# Editing a minibinder against a protein tyrosine phosphatase

The surface in question on this protein tyrosine phosphatase is built from loops and short stretches of helix. One loop begins with a pair of glutamates and runs through asparagine, proline and tyrosine into a helix bearing neighboring arginines. Nearby, a tryptophan and a tyrosine from much later in the chain add more aromatic surface.

Target sequence: MKKILFVCHGNICRSPMAEFVMKDLSRKAGLEEALRIASAATSTEEIGNPVYPPARRKLAEHQISCAGKTARQLRREDYQEYDFLVGMDHANLCNMRRMLGGDPEGKLSLLLDHAGRSGEEIADPWYTGDFEETYRDVLAGCQGLLDQIQGTHHL

The binder is a helical miniprotein of 93 residues, and the starting design cannot be placed on the target with confidence.

Starting binder: MVRRIARRALRAMRRELRRARRGESTPEESERFLLRAAREAARHPSDKLLRMIERKLRYIDEFIRELRSERRKRRWFRRALRRLVRYVRRQLR

Structure prediction before any mutation:
């Protein structure tokens, strides 16, 4: 069982999109019971709020439901509970490192690190307005992470 | 000029933010006013900044309708509008 936590600032756009894309990929790959997938926020601004409507609509366009998801904050205990803690941008990583008390086991990464695009960020679609671009970046990262977990090494 | 229209929209958004902080309007009232003003200003579809403003106000309206309490609506609305004001100011520099 591998446990994955996606993290962004508010947990209403990027990290829920990653959570549900990864759940969909895992189901299609027959790995639904081998993976535990969730998402959280580095801030308290959106706690309890649902996924942002244009993000929800983008997922629905790709036949992915996020029904029932509400934002929650990253907890110190998440470090021990999860095997991968995956941020969307460097500000996420900075805040995660602070909130978790460091990263002694090397669990933190950017989502696009897993797509062979190391160091690249996923832009906040609140500001870009481009939820399709965000979806494509999220999908690329999630597919790369899934490949890594399955032991597939892409050279 | 597009910049003049956009600056007028920015002033309207700042005014509505102040009214919302003082409790003189509900988020729904402020959004309806701002959406009407943004649609009027975006009569020319080639105006990228004005269309972006209208689009973001539509998303704000949709999200507020999904929030369960007036307190969450007011807090979220003020935060979202402040972010939009900051974005527009940057585009006009």
């Amino acid at each position: 069982m591998k446990k994955i936590l996606f993290v962004c600032h508010g947990n209403i756009c990027r990290s829920p999109m990653a959570e549900f894309v990864m759940k969909d990929l895992s189901r299609k790959a027959g790995l639904e019971e081998a993976l535990r997938i969730a998402s959280a926020a580095t801030s308290t601004e959106e706690i309890g709020n649902p996924v942002y409507p244009p993000a929800r609509r983008k997922l629905a366009e790709h036949q992915i439901s996020c029904a029932g998801k509400t934002a929650r904050q990253l907890r110190r205990e998440d470090y021990q509970e999860y095997d991968f803690l995956v941020g969307m941008d460097h500000a996420n990583l900075c805040n995660m490192r602070r909130m978790l008390g460091g990263d002694p086991e090397g669990k933190l990464s950017l989502l696009l690190d897993h797509a062979g695009r190391s160091g690249e960020e996923i832009a906040d679609p609140w500001y870009t307005g481009d939820f399709e671009e965000t979806y494509r970046d999220v999908l690329a990262g999630c597919q790369g992470l899934l490949d890594q977990i399955q032991g597939t090494h892409h050279l | 000029m597009v910049r003049r229209i956009a600056r007028r929209a920015l002033r309207a958004m700042r005014r509505e933010l102040r009214r919302a902080r003082r409790g003189e309007s509900t988020p729904e009232e402020s959004e309806r006013f701002l959406l009407r003003a943004a649609r009027e200003a975006a009569r020319h579809p080639s105006d990228k900044l004005l269309r972006m403003i209208e689009r973001k106000l539509r998303y704000i309206d949709e999200f507020i309708r999904e929030l369960r309490s007036e307190r969450r609506k007011r807090r979220w609305f003020r935060r979202a509008l402040r972010r939009l004001v900051r974005y527009v100011r940057r585009q006009l520099r």

All structures and changes in binding here come from computation, and none has been checked by experiment. Each candidate carries one edit to the binder and is compared with the parent sequence, meaning the best design up to that point.

## Glu66Asp

Glu66Asp is predicted to leave the binder with a looser hold on the target than the parent sequence has. The edit, in the binder's third helix, keeps the negative charge and shortens the side chain by a methylene. Neither version settles into a reliable pose, so contacts cannot explain the difference. Glu66 stays.

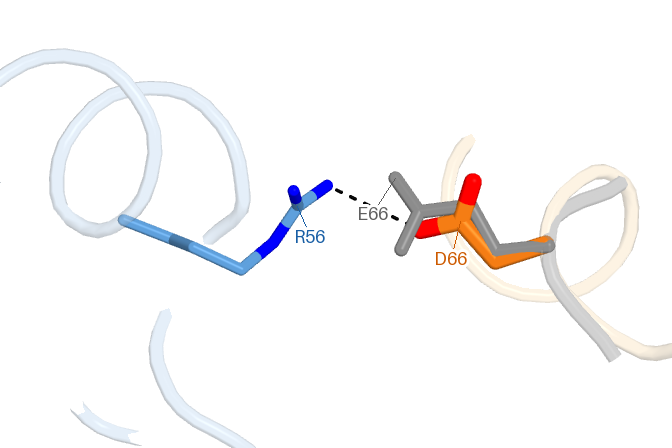
Glu66Asp near target Arg56, with the old binder laid onto the new pose; the old side chain is gray, the new one orange and the target's residues blue. Only one of the repeated predictions is pictured each time, with dashes for its possible hydrogen bonds; a bond that most other predictions lack is treated as absent in the text.

## Glu66Val

With Glu66Val, computed affinity falls below that of the parent sequence. Valine removes the charge and brings a β-branched side chain that helices generally accommodate less well. That may contribute, but the placement is again too uncertain to tie the loss to any contact, and the edit is dropped.

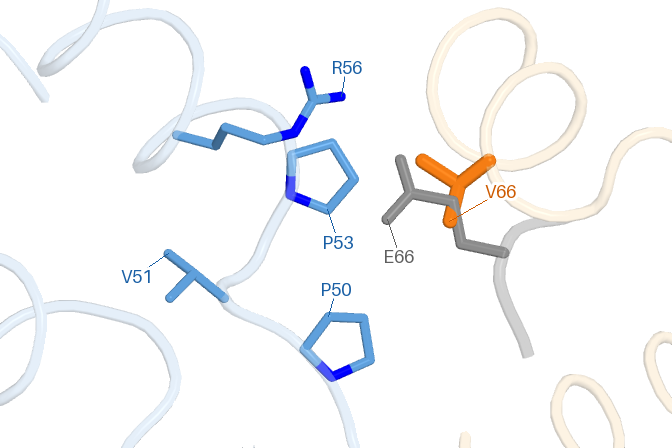
Glu66Val with target Pro50, Val51, Pro53 and Arg56.

## Tyr59Ile

Modeled next is Tyr59Ile, which appears to enhance binding. The binder now takes up a credible pose, with Ile59, in the third helix, resting against target Tyr52 and Pro54. A compact hydrophobic side chain suits these ring surfaces, and it may let the helix sit closer than tyrosine allows. That remains an inference, since there is no dependable pose with Tyr59 to compare. This candidate becomes the parent sequence.

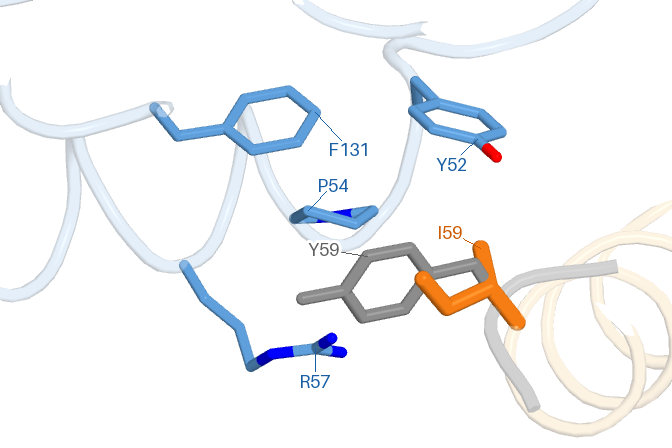
Tyr59Ile with target Tyr52, Pro54, Arg57 and Phe131.

## Glu66Pro

Glu66Pro loosens the predicted hold on the target. In the parent sequence, Glu66 can now be seen forming a salt bridge with target Arg56, whereas the proline candidate has no trustworthy pose. Proline removes the charge and also lacks the backbone NH that a helix uses for hydrogen bonding. Taken with aspartate and valine, this suggests a preference for a long, acidic, helix-friendly residue, although those earlier edits were made before there was a clear interface. Glu66 is kept.

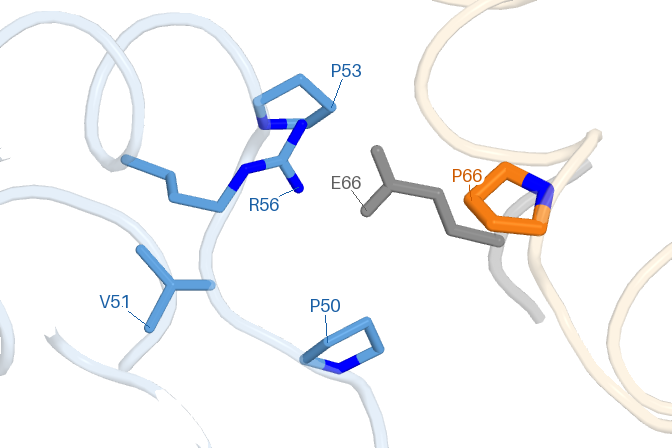
Glu66Pro, with the variant laid onto the earlier design's pose, beside target Pro50, Val51, Pro53 and Arg56.

## Phe63Tyr

For Phe63Tyr, predicted affinity improves over the parent sequence. Phe63, a turn along the third helix from Ile59, already lies against target Pro50, Tyr52 and Pro53. Tyrosine preserves that packing and adds a hydrogen bond to the backbone of Pro50. The likely benefit is that the ring keeps its fit while the new hydroxyl finds a polar partner in the loop. Tyr63 is carried forward.

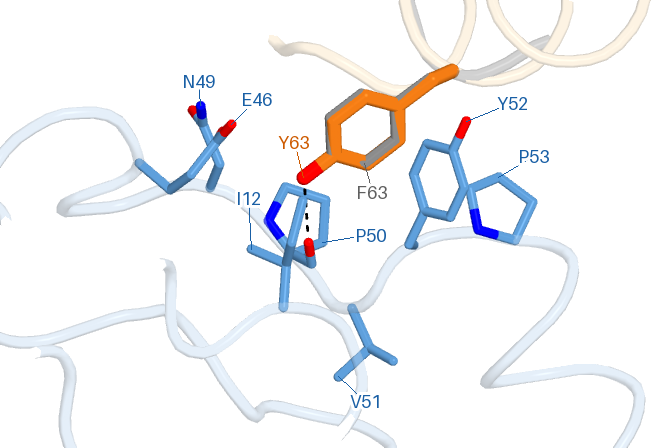
Phe63Tyr with target Ile12, Glu46 and the stretch from Asn49 to Pro53.

## Tyr63Leu

In the model, Tyr63Leu appears to impair binding severely. The parent's tyrosine packs against target Pro50, Tyr52 and Pro53 and bonds to the Pro50 backbone, but with leucine the binder can no longer be placed reliably. Phenylalanine supports a pose without any hydroxyl, so the missing ring is probably the larger problem. Flat aromatic faces pack well against prolines, and leucine offers no such face. Tyr63 stays.

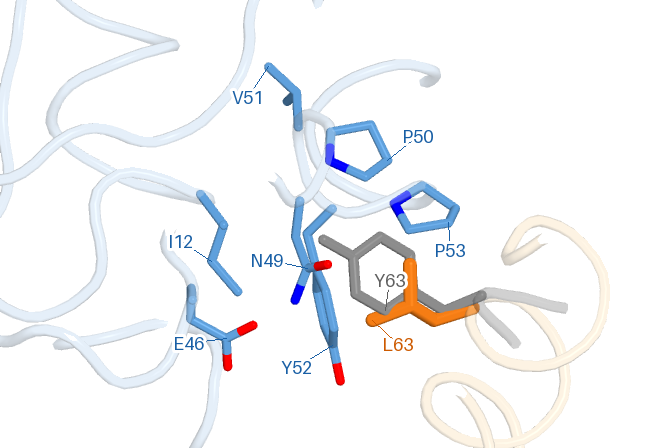
Tyr63Leu with target Ile12, Glu46 and the stretch from Asn49 to Pro53.

## Lys56Gly

Lys56Gly leaves the binder with a far looser predicted hold. The binder's Lys56, in the third helix, lies along target Trp126 and hydrogen bonds to its backbone, a good use of a long aliphatic stem with a polar tip. With glycine, the pose becomes uncertain. Glycine removes the whole side chain and tends to destabilize helices, and this candidate cannot separate those effects. The lysine is retained.

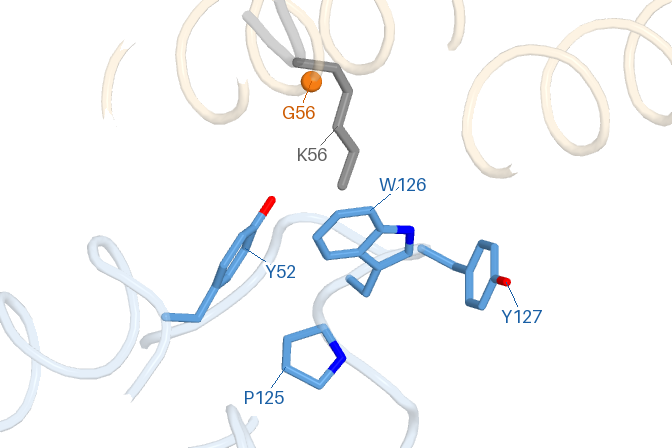
Lys56Gly with target Tyr52, Pro125, Trp126 and Tyr127.

## Tyr63Val

With Tyr63Val, computed affinity drops far below that of the parent sequence. No dependable pose remains in place of tyrosine's packing on target Pro50, Tyr52 and Pro53 and its backbone hydrogen bond. Valine is shorter than leucine and likewise has no ring. Together, the variants suggest that position 63 needs aromatic shape and reach beyond simple hydrophobicity, and tyrosine remains.

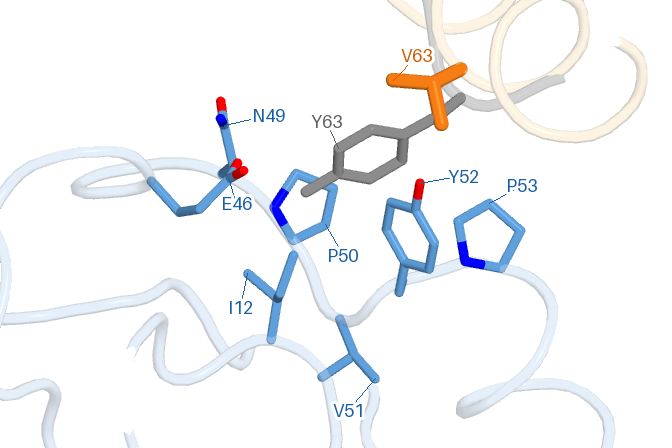
Tyr63Val with target Ile12, Glu46 and the stretch from Asn49 to Pro53.

## Glu62Leu

The edit modeled here is Glu62Leu, and it appears to weaken binding greatly. Glu62, in the third helix, leans on target Pro53 and forms a salt bridge with target Arg57. Leucine could in principle supply the packing, but it cannot pair with the arginine, and the candidate has no convincing placement. The carboxylate therefore seems to be the important part. The edit is discarded.

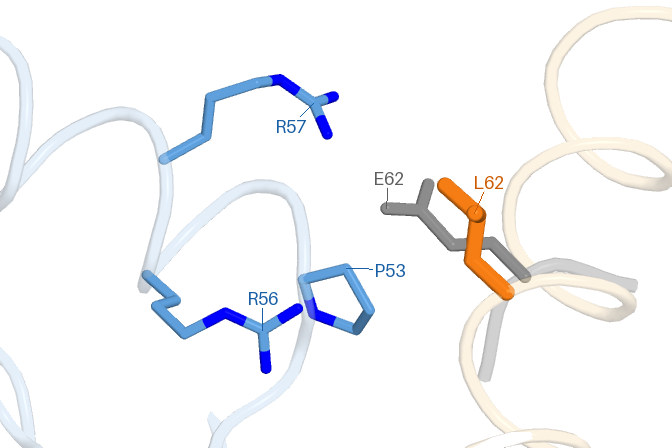
Glu62Leu with target Pro53, Arg56 and Arg57.

## Glu62Lys

Glu62Lys is expected to leave the hold on the target much looser than in the parent sequence. Glutamate's contacts with target Pro53 and Arg57 again give way to an unreliable pose. Lysine is long and polar, but it would bring a positive charge toward target Arg56 and Arg57. Since neutral leucine also fares badly, loss of the acid is the simplest shared explanation, with repulsion a possible extra cost here. Glu62 stays.

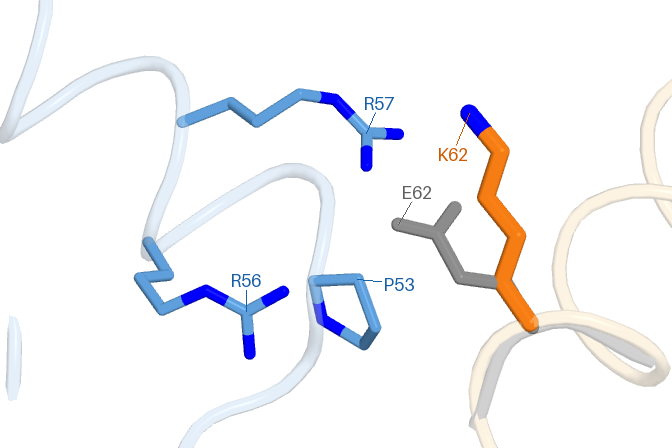
Glu62Lys, with the variant laid onto the earlier design's pose, beside target Pro53, Arg56 and Arg57.

## Arg83Lys

For Arg83Lys, predicted affinity rises above that of the parent sequence. Position 83 is in the binder's fourth helix, and both arginine and lysine pack against target Trp126 while carrying the same charge. The slimmer lysine may fit the indole more comfortably, but the contacts themselves do not explain the gain. Lys83 joins the parent sequence.

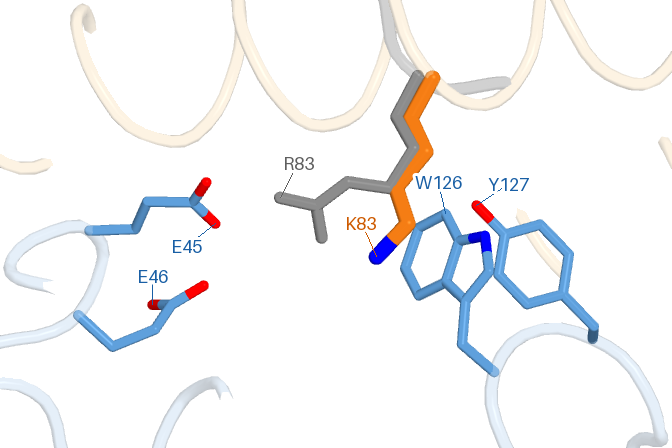
Arg83Lys with target Glu45, Glu46, Trp126 and Tyr127.

## Tyr87Gln

When Tyr87Gln is modeled, it appears to strengthen binding. Tyr87, a turn farther along the fourth helix, rests against target Tyr127. Glutamine exchanges that packing for a hydrogen bond to the backbone of the same residue. At this edge of the interface, a flexible amide may be a better match than a bulky ring. The edit is carried forward.

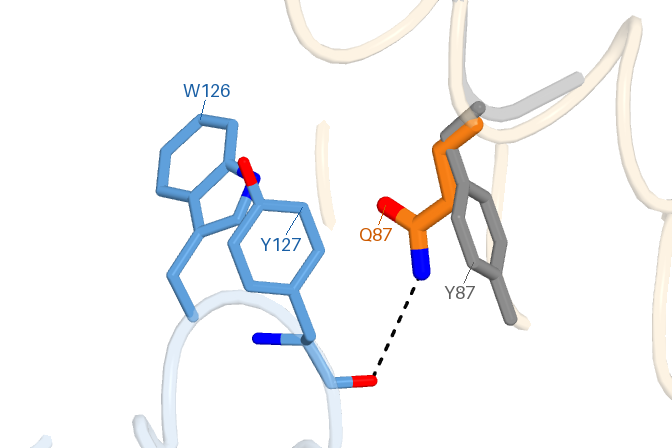
Tyr87Gln with target Trp126 and Tyr127.

## Trp76Gln

Trp76Gln leaves the predicted hold about as it was. Trp76, in the fourth helix, hydrogen bonds to target Glu46 and packs against target Tyr52 and Trp126, whereas glutamine bonds to the backbone of target Glu45.

Other contacts shift too. The binder's Tyr63 gains a hydrogen bond to target Glu46 and its Arg72 gains one to the backbone of target Gly48, while its Lys56 stops packing against target Trp126. The new polar contacts may offset the lost packing. With no clear gain, the parent sequence keeps Trp76.

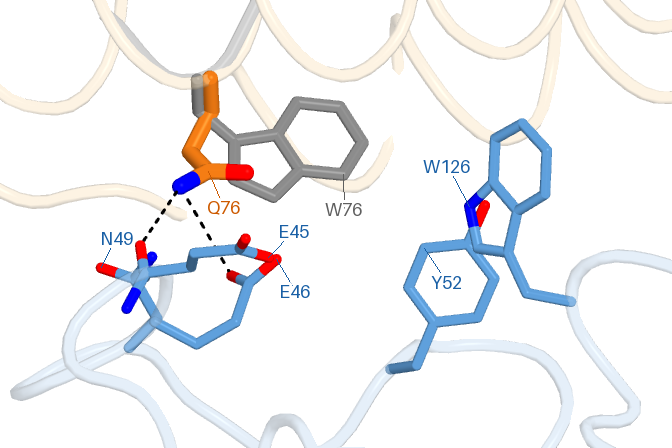
Trp76Gln with target Glu45, Glu46, Asn49, Tyr52 and Trp126.

## Met52Arg

With Met52Arg, computed affinity stays close to that of the parent sequence. The binder's position 52 is in the third helix, but neither methionine nor arginine makes lasting contact with the target. This probably explains why so large a change in chemistry matters so little. Met52 remains.

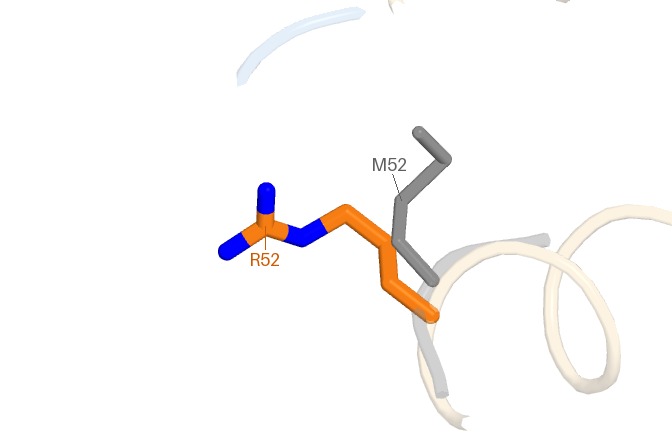
Met52Arg, with no target residue close enough to be drawn.

## Arg72Gln

Modeling Arg72Gln suggests that it enhances binding. Arg72, in the fourth helix, hydrogen bonds to target Asn49 and the backbone of target Ile47, and lies against target Gly48. Glutamine keeps only the bond to Asn49, so added contacts cannot account for the gain. A shorter, neutral amide may pair with asparagine at less cost than a long, charged side chain, though that is conjecture. Gln72 is adopted.

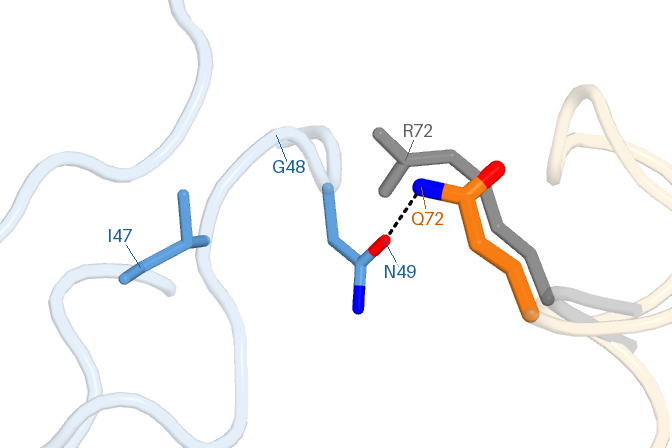
Arg72Gln with target Ile47, Gly48 and Asn49.

## The resulting design and what the target favors

The best design combines Tyr59Ile, Phe63Tyr, Arg72Gln, Arg83Lys and Tyr87Gln. It is predicted to bind far better than the start, and its interface is modeled with confidence.

Final binder: MVRRIARRALRAMRRELRRARRGESTPEESERFLLRAAREAARHPSDKLLRMIERKLRIIDEYIRELRSERQKRRWFRRALRKLVRQVRRQLR

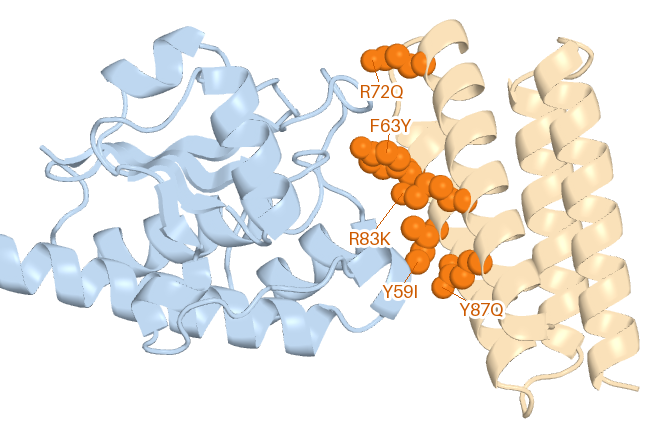
The whole final complex, with the target pale blue, the binder pale orange and the side chains that differ from the start shown as orange spheres.

The predictions favor a third helix that covers the target's proline and tyrosine patch with complementary shapes. Binder position 59 does well with a compact hydrophobe against target Tyr52 and Pro54. Position 63 wants an aromatic ring, preferably tyrosine, which in the final model touches target Ile12, Pro50, Tyr52 and Pro53 and bonds to the Pro50 backbone. The binder's Leu67 extends this packing over target Asn49 and Pro50. Alongside, glutamates are favored at binder positions 62 and 66, the first pairing with target Arg56 and Arg57 and the second with Arg56.

Target Trp126 is covered by the binder's Lys56, Ile60, Ala80 and Lys83, and lysine is the preferred residue of those tried at 56 and 83. The target's acidic loop meets polar partners from the fourth helix: Arg79 forms salt bridges with target Glu45 and Glu46, Trp76 bonds to Glu46, and Gln72 bonds to Asn49. Position 76 also tolerates glutamine. Glutamine is favored at 87 as well, although its bond to target Tyr127 is not among the final model's contacts. Positions 60, 67, 79 and 80 are unedited, so their roles rest on the modeled structure alone.

The predictions argue most strongly against replacing the ring at 63 with an aliphatic side chain, removing or reversing the charge at 62, and putting glycine at 56. They also disfavor aspartate, valine and proline at 66.